Antibody design against an XRE-family helix-turn-helix domain

A small patch of helices and loops poses a mixed chemical problem. At this site, arginines and other polar side chains lay beside alanines, glycines and a methionine, so a binder had to accommodate charge while covering nonpolar surface. The target was the XRE-family helix-turn-helix domain of a DNA-binding transcriptional regulator from Thermomonosporaceae, and the binder was an antibody Fv. Nothing here was measured: every structure and outcome is a computed prediction.

Target sequence: MAGNDSRSRPPRDFVIDGAWPHATLTDHHGAHVAQRLARRLAQAMAEQGLSANRLAHDSGVNRQTIANVLAGAVWPDLLTIAKLERALACHLWPAHQHTR

Starting antibody: VH: EVQLVESGAEVKKPGASVKVSCKASGYTFTSDDIHWVRQAPGQRLEWMGWIDPLIAVTKYSQKFQDRVTITRDTSASTAYMELSSLRSEDTAIYYCARETLLGYDSISETFKPGIDYWGQGTLVTVSS VL: QSALTQPASVSGSPGQSITISCTGTSSDVRDLKDLSWFQQHPGKAPKLMLYDVSKRPSGVSSRFSGSKSGNTASLTISGLQAEDEADYYCSSTAEGYIIVFGGGTKLTVL

The predicted pose of the binder on its target:
């Protein structure tokens, strides 16, 4: 996979089988969190009948950032998650689980 | 050079269905919403619904929700509107239109949408 | 009846300024969220003239300006020209991301 020396690998680069956001990932906790967050985001948008443009309007998060989070193309930062959760009125960060 | 090109005019009988296509070019199809708006002869614009092609989420006008289905094919950069159980009062020009975020207001910290490009319109005539 | 009320017609002479109003009458459109204006010549698709009350997309003349006071938005066309003769529609986003169009205003240039 193409990368740079900064270790800026997006979450989807950790896929080993299947297709994002329902893929089998390497044993990388951050990538697992990102995939679950992407699924929850897509589900919340579908349940609320909310387009990416409307979510951008309501949250102040750029539409391209929303699309990139859904696609696993970026690591969402705390501010992005907070804005999206406020606009959706739901949690996107996966609940803490003992999954070892 | 954003373009939305719609399918050709249709003549239908009452009770039939019509499916109008809207092919987008000049931008990334999944980056913006597609609206469907109709206009009966001599009448005002009437909104029917929208689709987000990225995730296939739709919203429909209450008036049409029982008869309209909006879909897309991302590989063809094309949206579709299907209206069923046609009546004579469904005779109209059917437009597709793109809604994009045209600006950002730093004071309100919000993005500002606009329906900036429209298809040429598809005349659907319903006659017995 | 549209929840966005526009006058049925307005008229003006070349060179004058005219104003077209758009008033939100129901609770779900009174705030005029995402208020836009469209110009439609006969047989043509609508063209976006203003968005977010007063913002002009690229290529729209500065003769077109917009404002909002309370529940009423206004489109003002200065230096009226013959080609401005058209139908004008306002639109707003209602609750639930429903789009509402006004009834339209026919502008006649005398």

Residues are numbered sequentially along each chain. Each variant was built on, and compared with, the baseline, meaning the best design up to that point.

The first variant changed heavy-chain T to S at position 110, in CDR-H3, and predicted affinity rose. Both side chains only grazed target H57, and heavy-chain P113 lost its packing against that histidine, so the contacts did not explain the gain. This variant became the baseline.

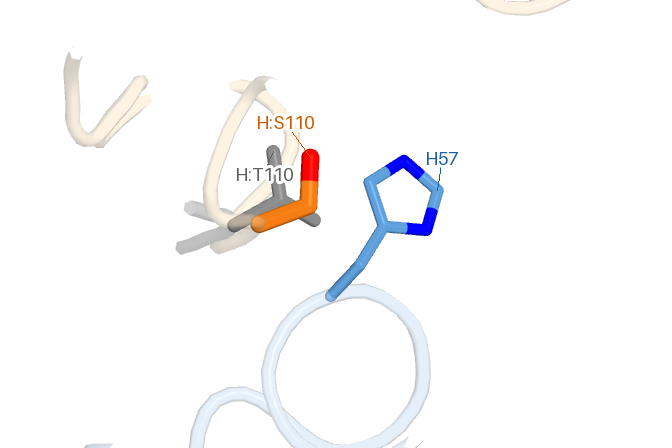
Heavy-chain T to S at position 110, with the old side chain in gray, the new one in orange and target H57 in blue. Each close-up shows one of several predicted models, with close polar atoms joined by dashes; only those that persist from model to model count as bonds in the text.

Mutating heavy-chain S to G at position 31, in CDR-H1, left predicted affinity about level. The hydrogen bond to target R63 came from the backbone, which glycine could supply equally well. The baseline stayed as it was.

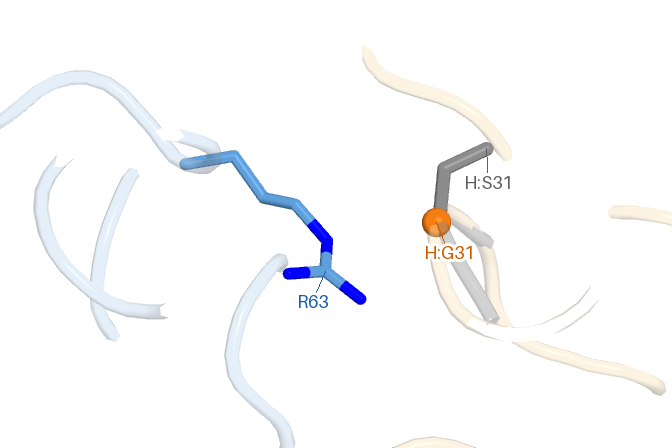
Heavy-chain S to G at position 31, with target R63.

Together, heavy-chain V to I at position 57, K to Y at position 59 and F to W at position 111 were predicted to destabilize the complex greatly. In CDR-H2, I57 shifted from target A46 and G49 to M45 and A46, while Y59 settled against G49. In CDR-H3, W111 gave up the phenylalanine's packing on target A56, G60 and N62, merely brushing H57 and N62. No single mutation could be blamed, and the set was dropped.

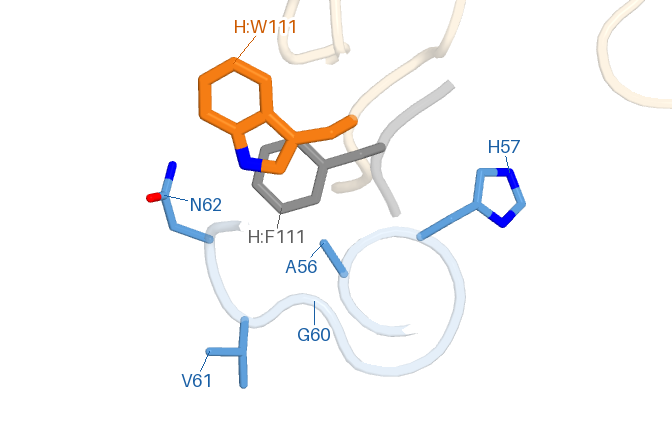
Heavy-chain F to W at position 111, with target A56, H57, G60, V61 and N62.

With heavy-chain D to H at position 52, in CDR-H2, predicted affinity fell steeply. The aspartate had rested on target S51, hydrogen-bonded to the backbone of A52 and formed a salt bridge with R63. Histidine is larger and lacks the negative charge, and the variant could not be placed reliably on the target.

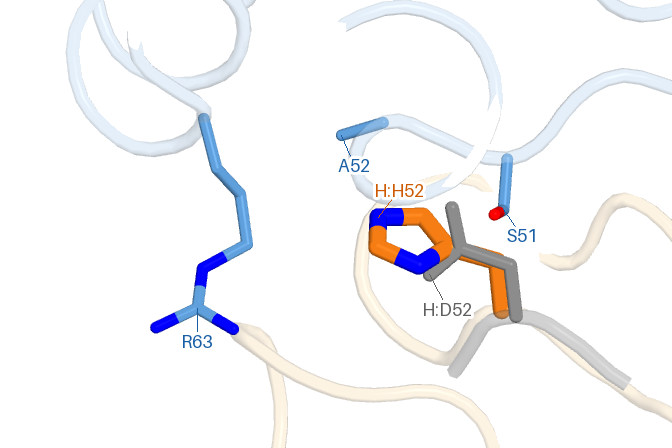
Heavy-chain D to H at position 52, with target S51, A52 and R63.

Heavy-chain D to L at position 52 was also predicted to destabilize the complex severely, again leaving the binding geometry uncertain. Leucine branches like aspartate, but can make neither the hydrogen bond nor the salt bridge.

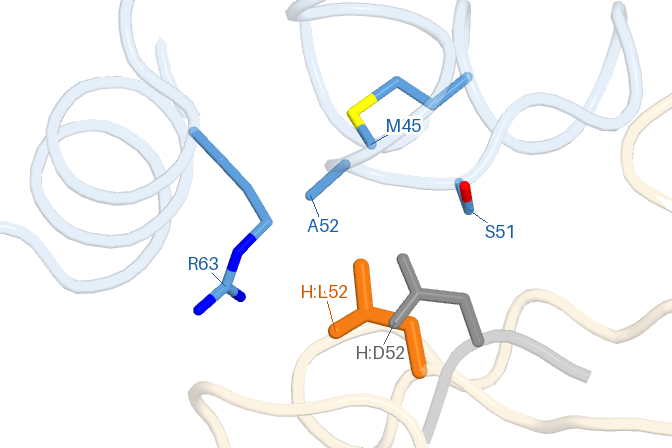
Heavy-chain D to L at position 52, with target M45, S51, A52 and R63.

Predicted affinity fell with heavy-chain L to T at position 101, in CDR-H3. Leucine had packed against target N53, which the shorter threonine scarcely reached. Even a polar target residue offers surface to cover, and that coverage was probably what was lost.

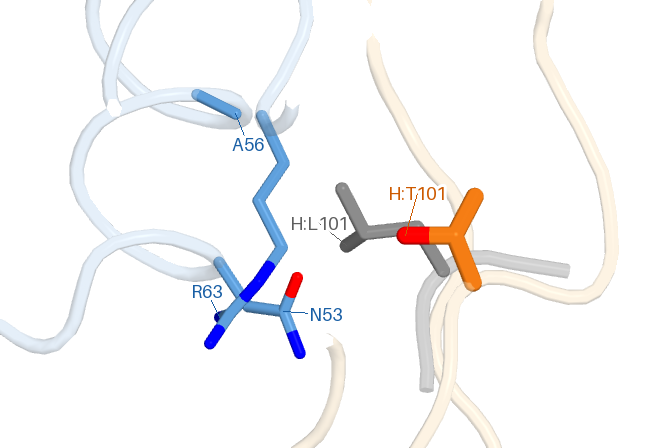
Heavy-chain L to T at position 101, with target N53, A56 and R63.

Heavy-chain D to N at position 52 brought a large fall in predicted affinity, with no dependable model of the complex. Asparagine keeps aspartate's size and can form hydrogen bonds, but is neutral. Taken with histidine and leucine, this suggested that the negative charge facing target R63 was what mattered, and D52 stayed.

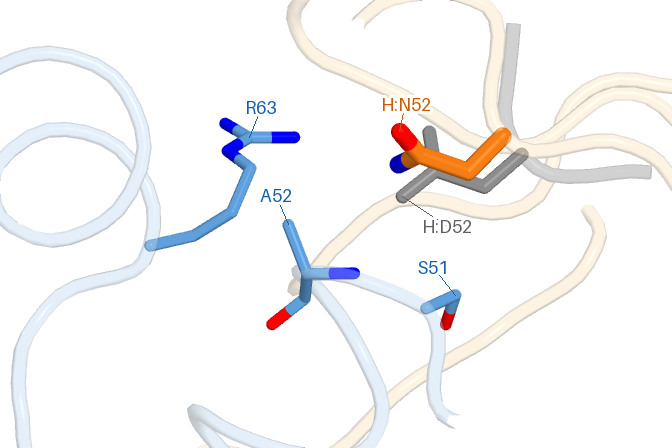
Heavy-chain D to N at position 52, with target S51, A52 and R63.

Changing heavy-chain D to M at position 32, in CDR-H1, was predicted to destabilize the complex. A hydrogen bond to target N53 gave way to glancing contact with N53 and R63. Methionine was plausibly a poor match for these polar neighbors.

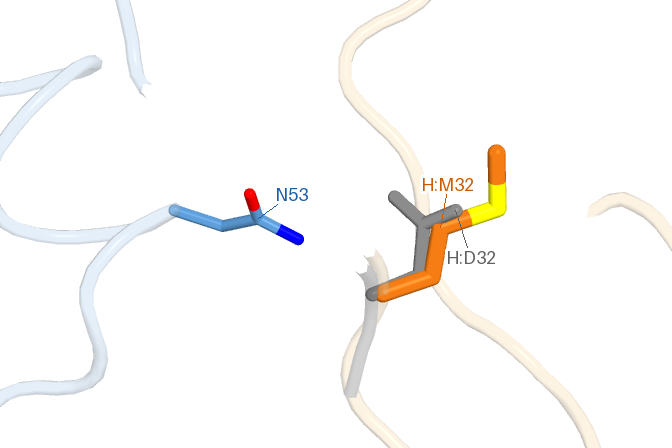
Heavy-chain D to M at position 32, with target N53.

Another variant combined heavy-chain T to Q at position 30, S to T at position 31 and I to V at position 55, and predicted affinity fell. T31 kept its backbone hydrogen bond to target R63, and V55 still lay against target M45, but Q30 lost the threonine's backbone bond to R63. That loss was a possible cause, though it was not isolated. None of these mutations was kept.

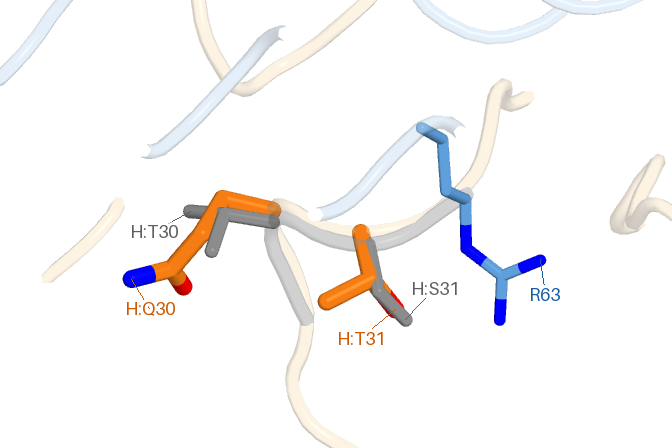
Heavy-chain S to T at position 31 and T to Q at position 30, with target R63.

For heavy-chain E to M at position 99, in CDR-H3, predicted affinity fell sharply. The backbone hydrogen bond to target N53 survived, but the salt bridge with R54 disappeared. Heavy-chain D33, F111 and P113 gained packing on target N53, V61 and H57, respectively, which apparently could not replace the charge pair.

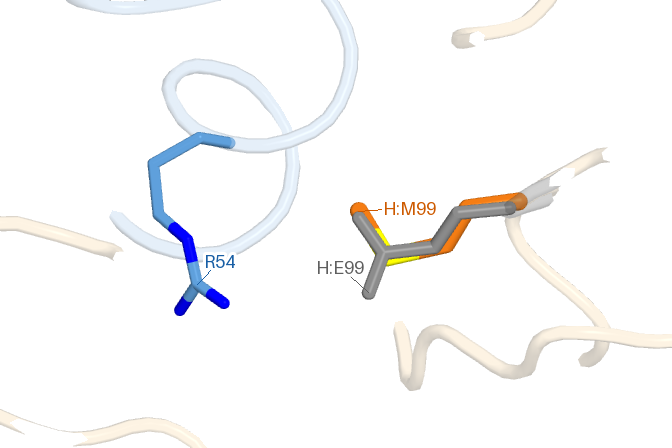
Heavy-chain E to M at position 99, with target R54.

Heavy-chain S to G at position 31 and F to W at position 111, joined by light-chain D to P at position 34, were predicted to stabilize the complex. G31 kept its backbone bond to target R63. This time W111 preserved the packing on target A56, G60 and N62 and added a hydrogen bond to the G60 backbone, which an indole NH can donate and phenylalanine cannot. Light-chain P34, in CDR-L1, gave up a salt bridge with target R54.

Elsewhere, heavy-chain D33 gained packing on target N53 and a salt bridge with R63, and heavy-chain S110 hydrogen-bonded to the target H57 backbone. The glycine had made little difference alone, but credit within the combination could not be assigned. All three mutations entered the baseline.

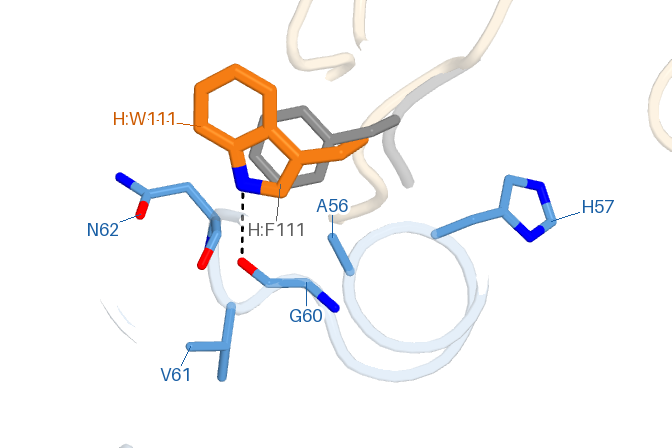
Heavy-chain F to W at position 111, with target A56, H57, G60, V61 and N62.

Predicted affinity rose with heavy-chain T to R at position 100, in CDR-H3. Both residues made only marginal contact with target N53, although heavy-chain K59 now packed against target G49. The effect may have been indirect, as the arginine's own contacts did not account for it. R100 was carried forward.

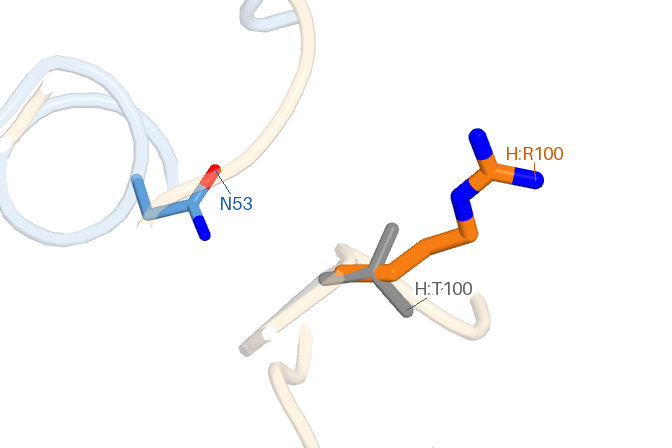
Heavy-chain T to R at position 100, with target N53.

Heavy-chain L to P at position 54, in CDR-H2, was predicted to destabilize the complex strongly. Packing on target A67 gave way to a light touch on R63. Heavy-chain I55 gained contact with target A42, but heavy-chain D52 lost its bond to the target A52 backbone, and heavy-chain K59 and L101 lost packing on target G49 and A56. Such scattered changes suggested that proline's constrained backbone had disturbed the loop.

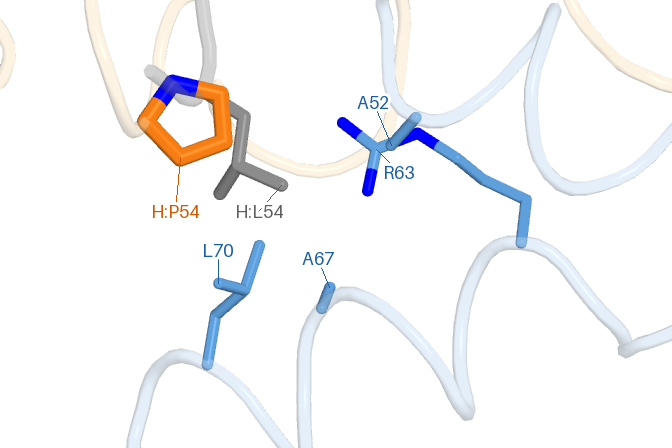
Heavy-chain L to P at position 54, with target A52, R63, A67 and L70.

Combining heavy-chain W to Y at position 111 with light-chain R to G at position 30 and P to D at position 34 made predicted affinity fall steeply. Y111 covered target A56, G60, V61 and N62 but lacked the bond to the G60 backbone, and heavy-chain L101 came off target A56. Light-chain position 30 had no stable target contact before or after. Light-chain D34 restored the salt bridge with target R54 and hydrogen-bonded to H57, so a regained charge pair did not guarantee improvement. The cause remained unresolved, and the baseline stood.

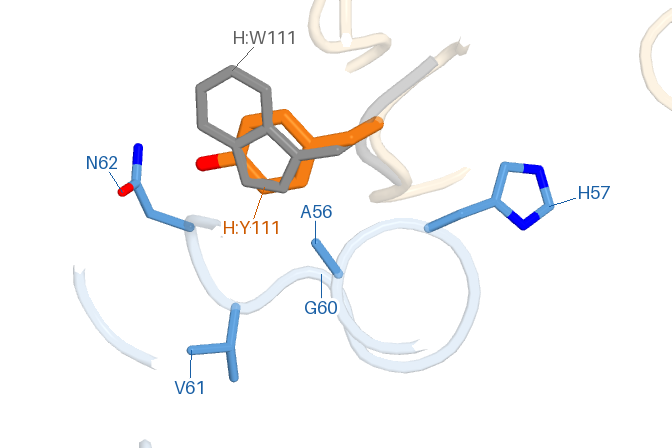
Heavy-chain W to Y at position 111, with target A56, H57, G60, V61 and N62.

Predicted affinity was essentially unchanged by heavy-chain L to N at position 54. Asparagine only skimmed target A67, while heavy-chain E99 gained a hydrogen bond to target N53. Close packing on A67 therefore seemed dispensable, consistent with proline having acted through the backbone. The baseline kept leucine.

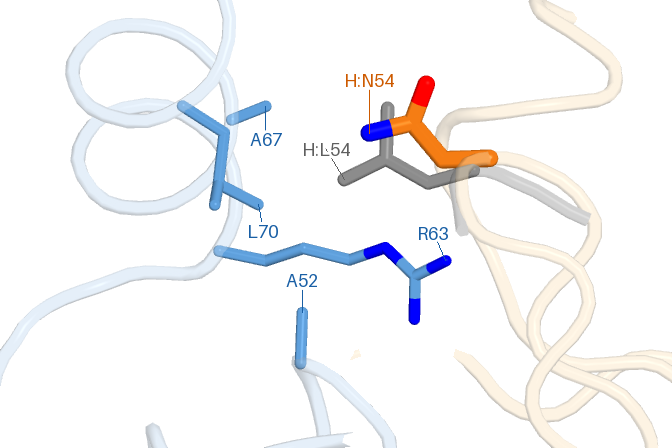
Heavy-chain L to N at position 54, with target A52, R63, A67 and L70.

A variant with heavy-chain D to P at position 32 was predicted to destabilize the complex greatly, and its placement on the target was uncertain. In this baseline the aspartate only brushed target R63, so lost contact explained little. Like methionine, proline removed a negative charge, and it may also have distorted CDR-H1.

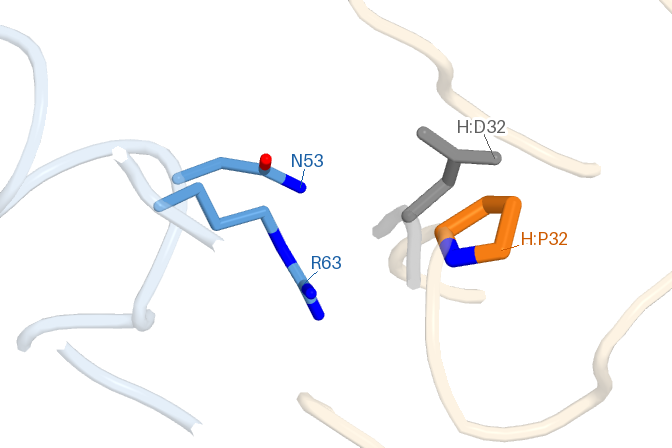
Heavy-chain D to P at position 32, with target N53 and R63.

On mutating heavy-chain P to I at position 53, in CDR-H2, predicted affinity fell a long way. Either residue had only slight contact with target R63. Heavy-chain K59 lost its packing on target G49, while light-chain Y97 gained some on target D58. These shifts explained little; proline may have held the loop in shape beside heavy-chain D52.

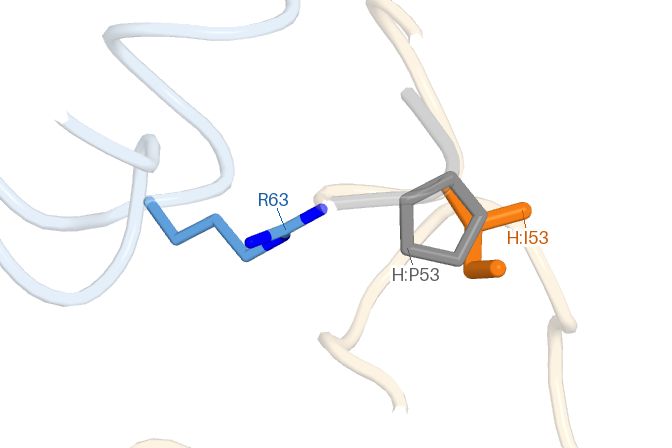
Heavy-chain P to I at position 53, with target R63.

The best design overall was the baseline established by R100. It differed from the start by heavy-chain G31, R100, S110 and W111 and light-chain P34. Its interface was modelled with confidence, and its predicted affinity was far above that of the starting antibody.

Final antibody: VH: EVQLVESGAEVKKPGASVKVSCKASGYTFTGDDIHWVRQAPGQRLEWMGWIDPLIAVTKYSQKFQDRVTITRDTSASTAYMELSSLRSEDTAIYYCARERLLGYDSISESWKPGIDYWGQGTLVTVSS VL: QSALTQPASVSGSPGQSITISCTGTSSDVRDLKPLSWFQQHPGKAPKLMLYDVSKRPSGVSSRFSGSKSGNTASLTISGLQAEDEADYYCSSTAEGYIIVFGGGTKLTVL

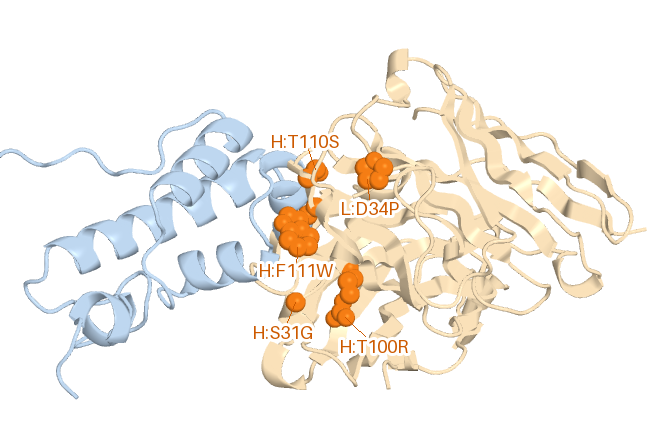
The whole final complex, with the target in pale blue, the antibody in pale orange and side chains that differ from the start as orange spheres.

Above all, the predictions favored acidic side chains facing the target's arginines: heavy-chain D52 at R63, supported by D33 and the backbone at positions 30 and 31, and heavy-chain E99 at R54. The light-chain salt bridge to R54 could be spared, at least in combination with other mutations.

Around these charges, the predictions favored leucine over threonine at heavy-chain position 101, against target N53, and an aromatic at heavy-chain position 111 over target A56, G60 and N62, with tryptophan in the best design. Heavy-chain W50, I55 and V57 and light-chain Y97 covered target M45, A46, G49, L50 and S51, though none was tested alone. Serine at heavy-chain position 110 and arginine at 100 were preferred to threonine for unclear reasons. The changes to avoid, according to the predictions, were removing the heavy-chain acids at 32, 52 or 99, introducing proline at heavy-chain 32 or 54, and replacing heavy-chain P53 with isoleucine.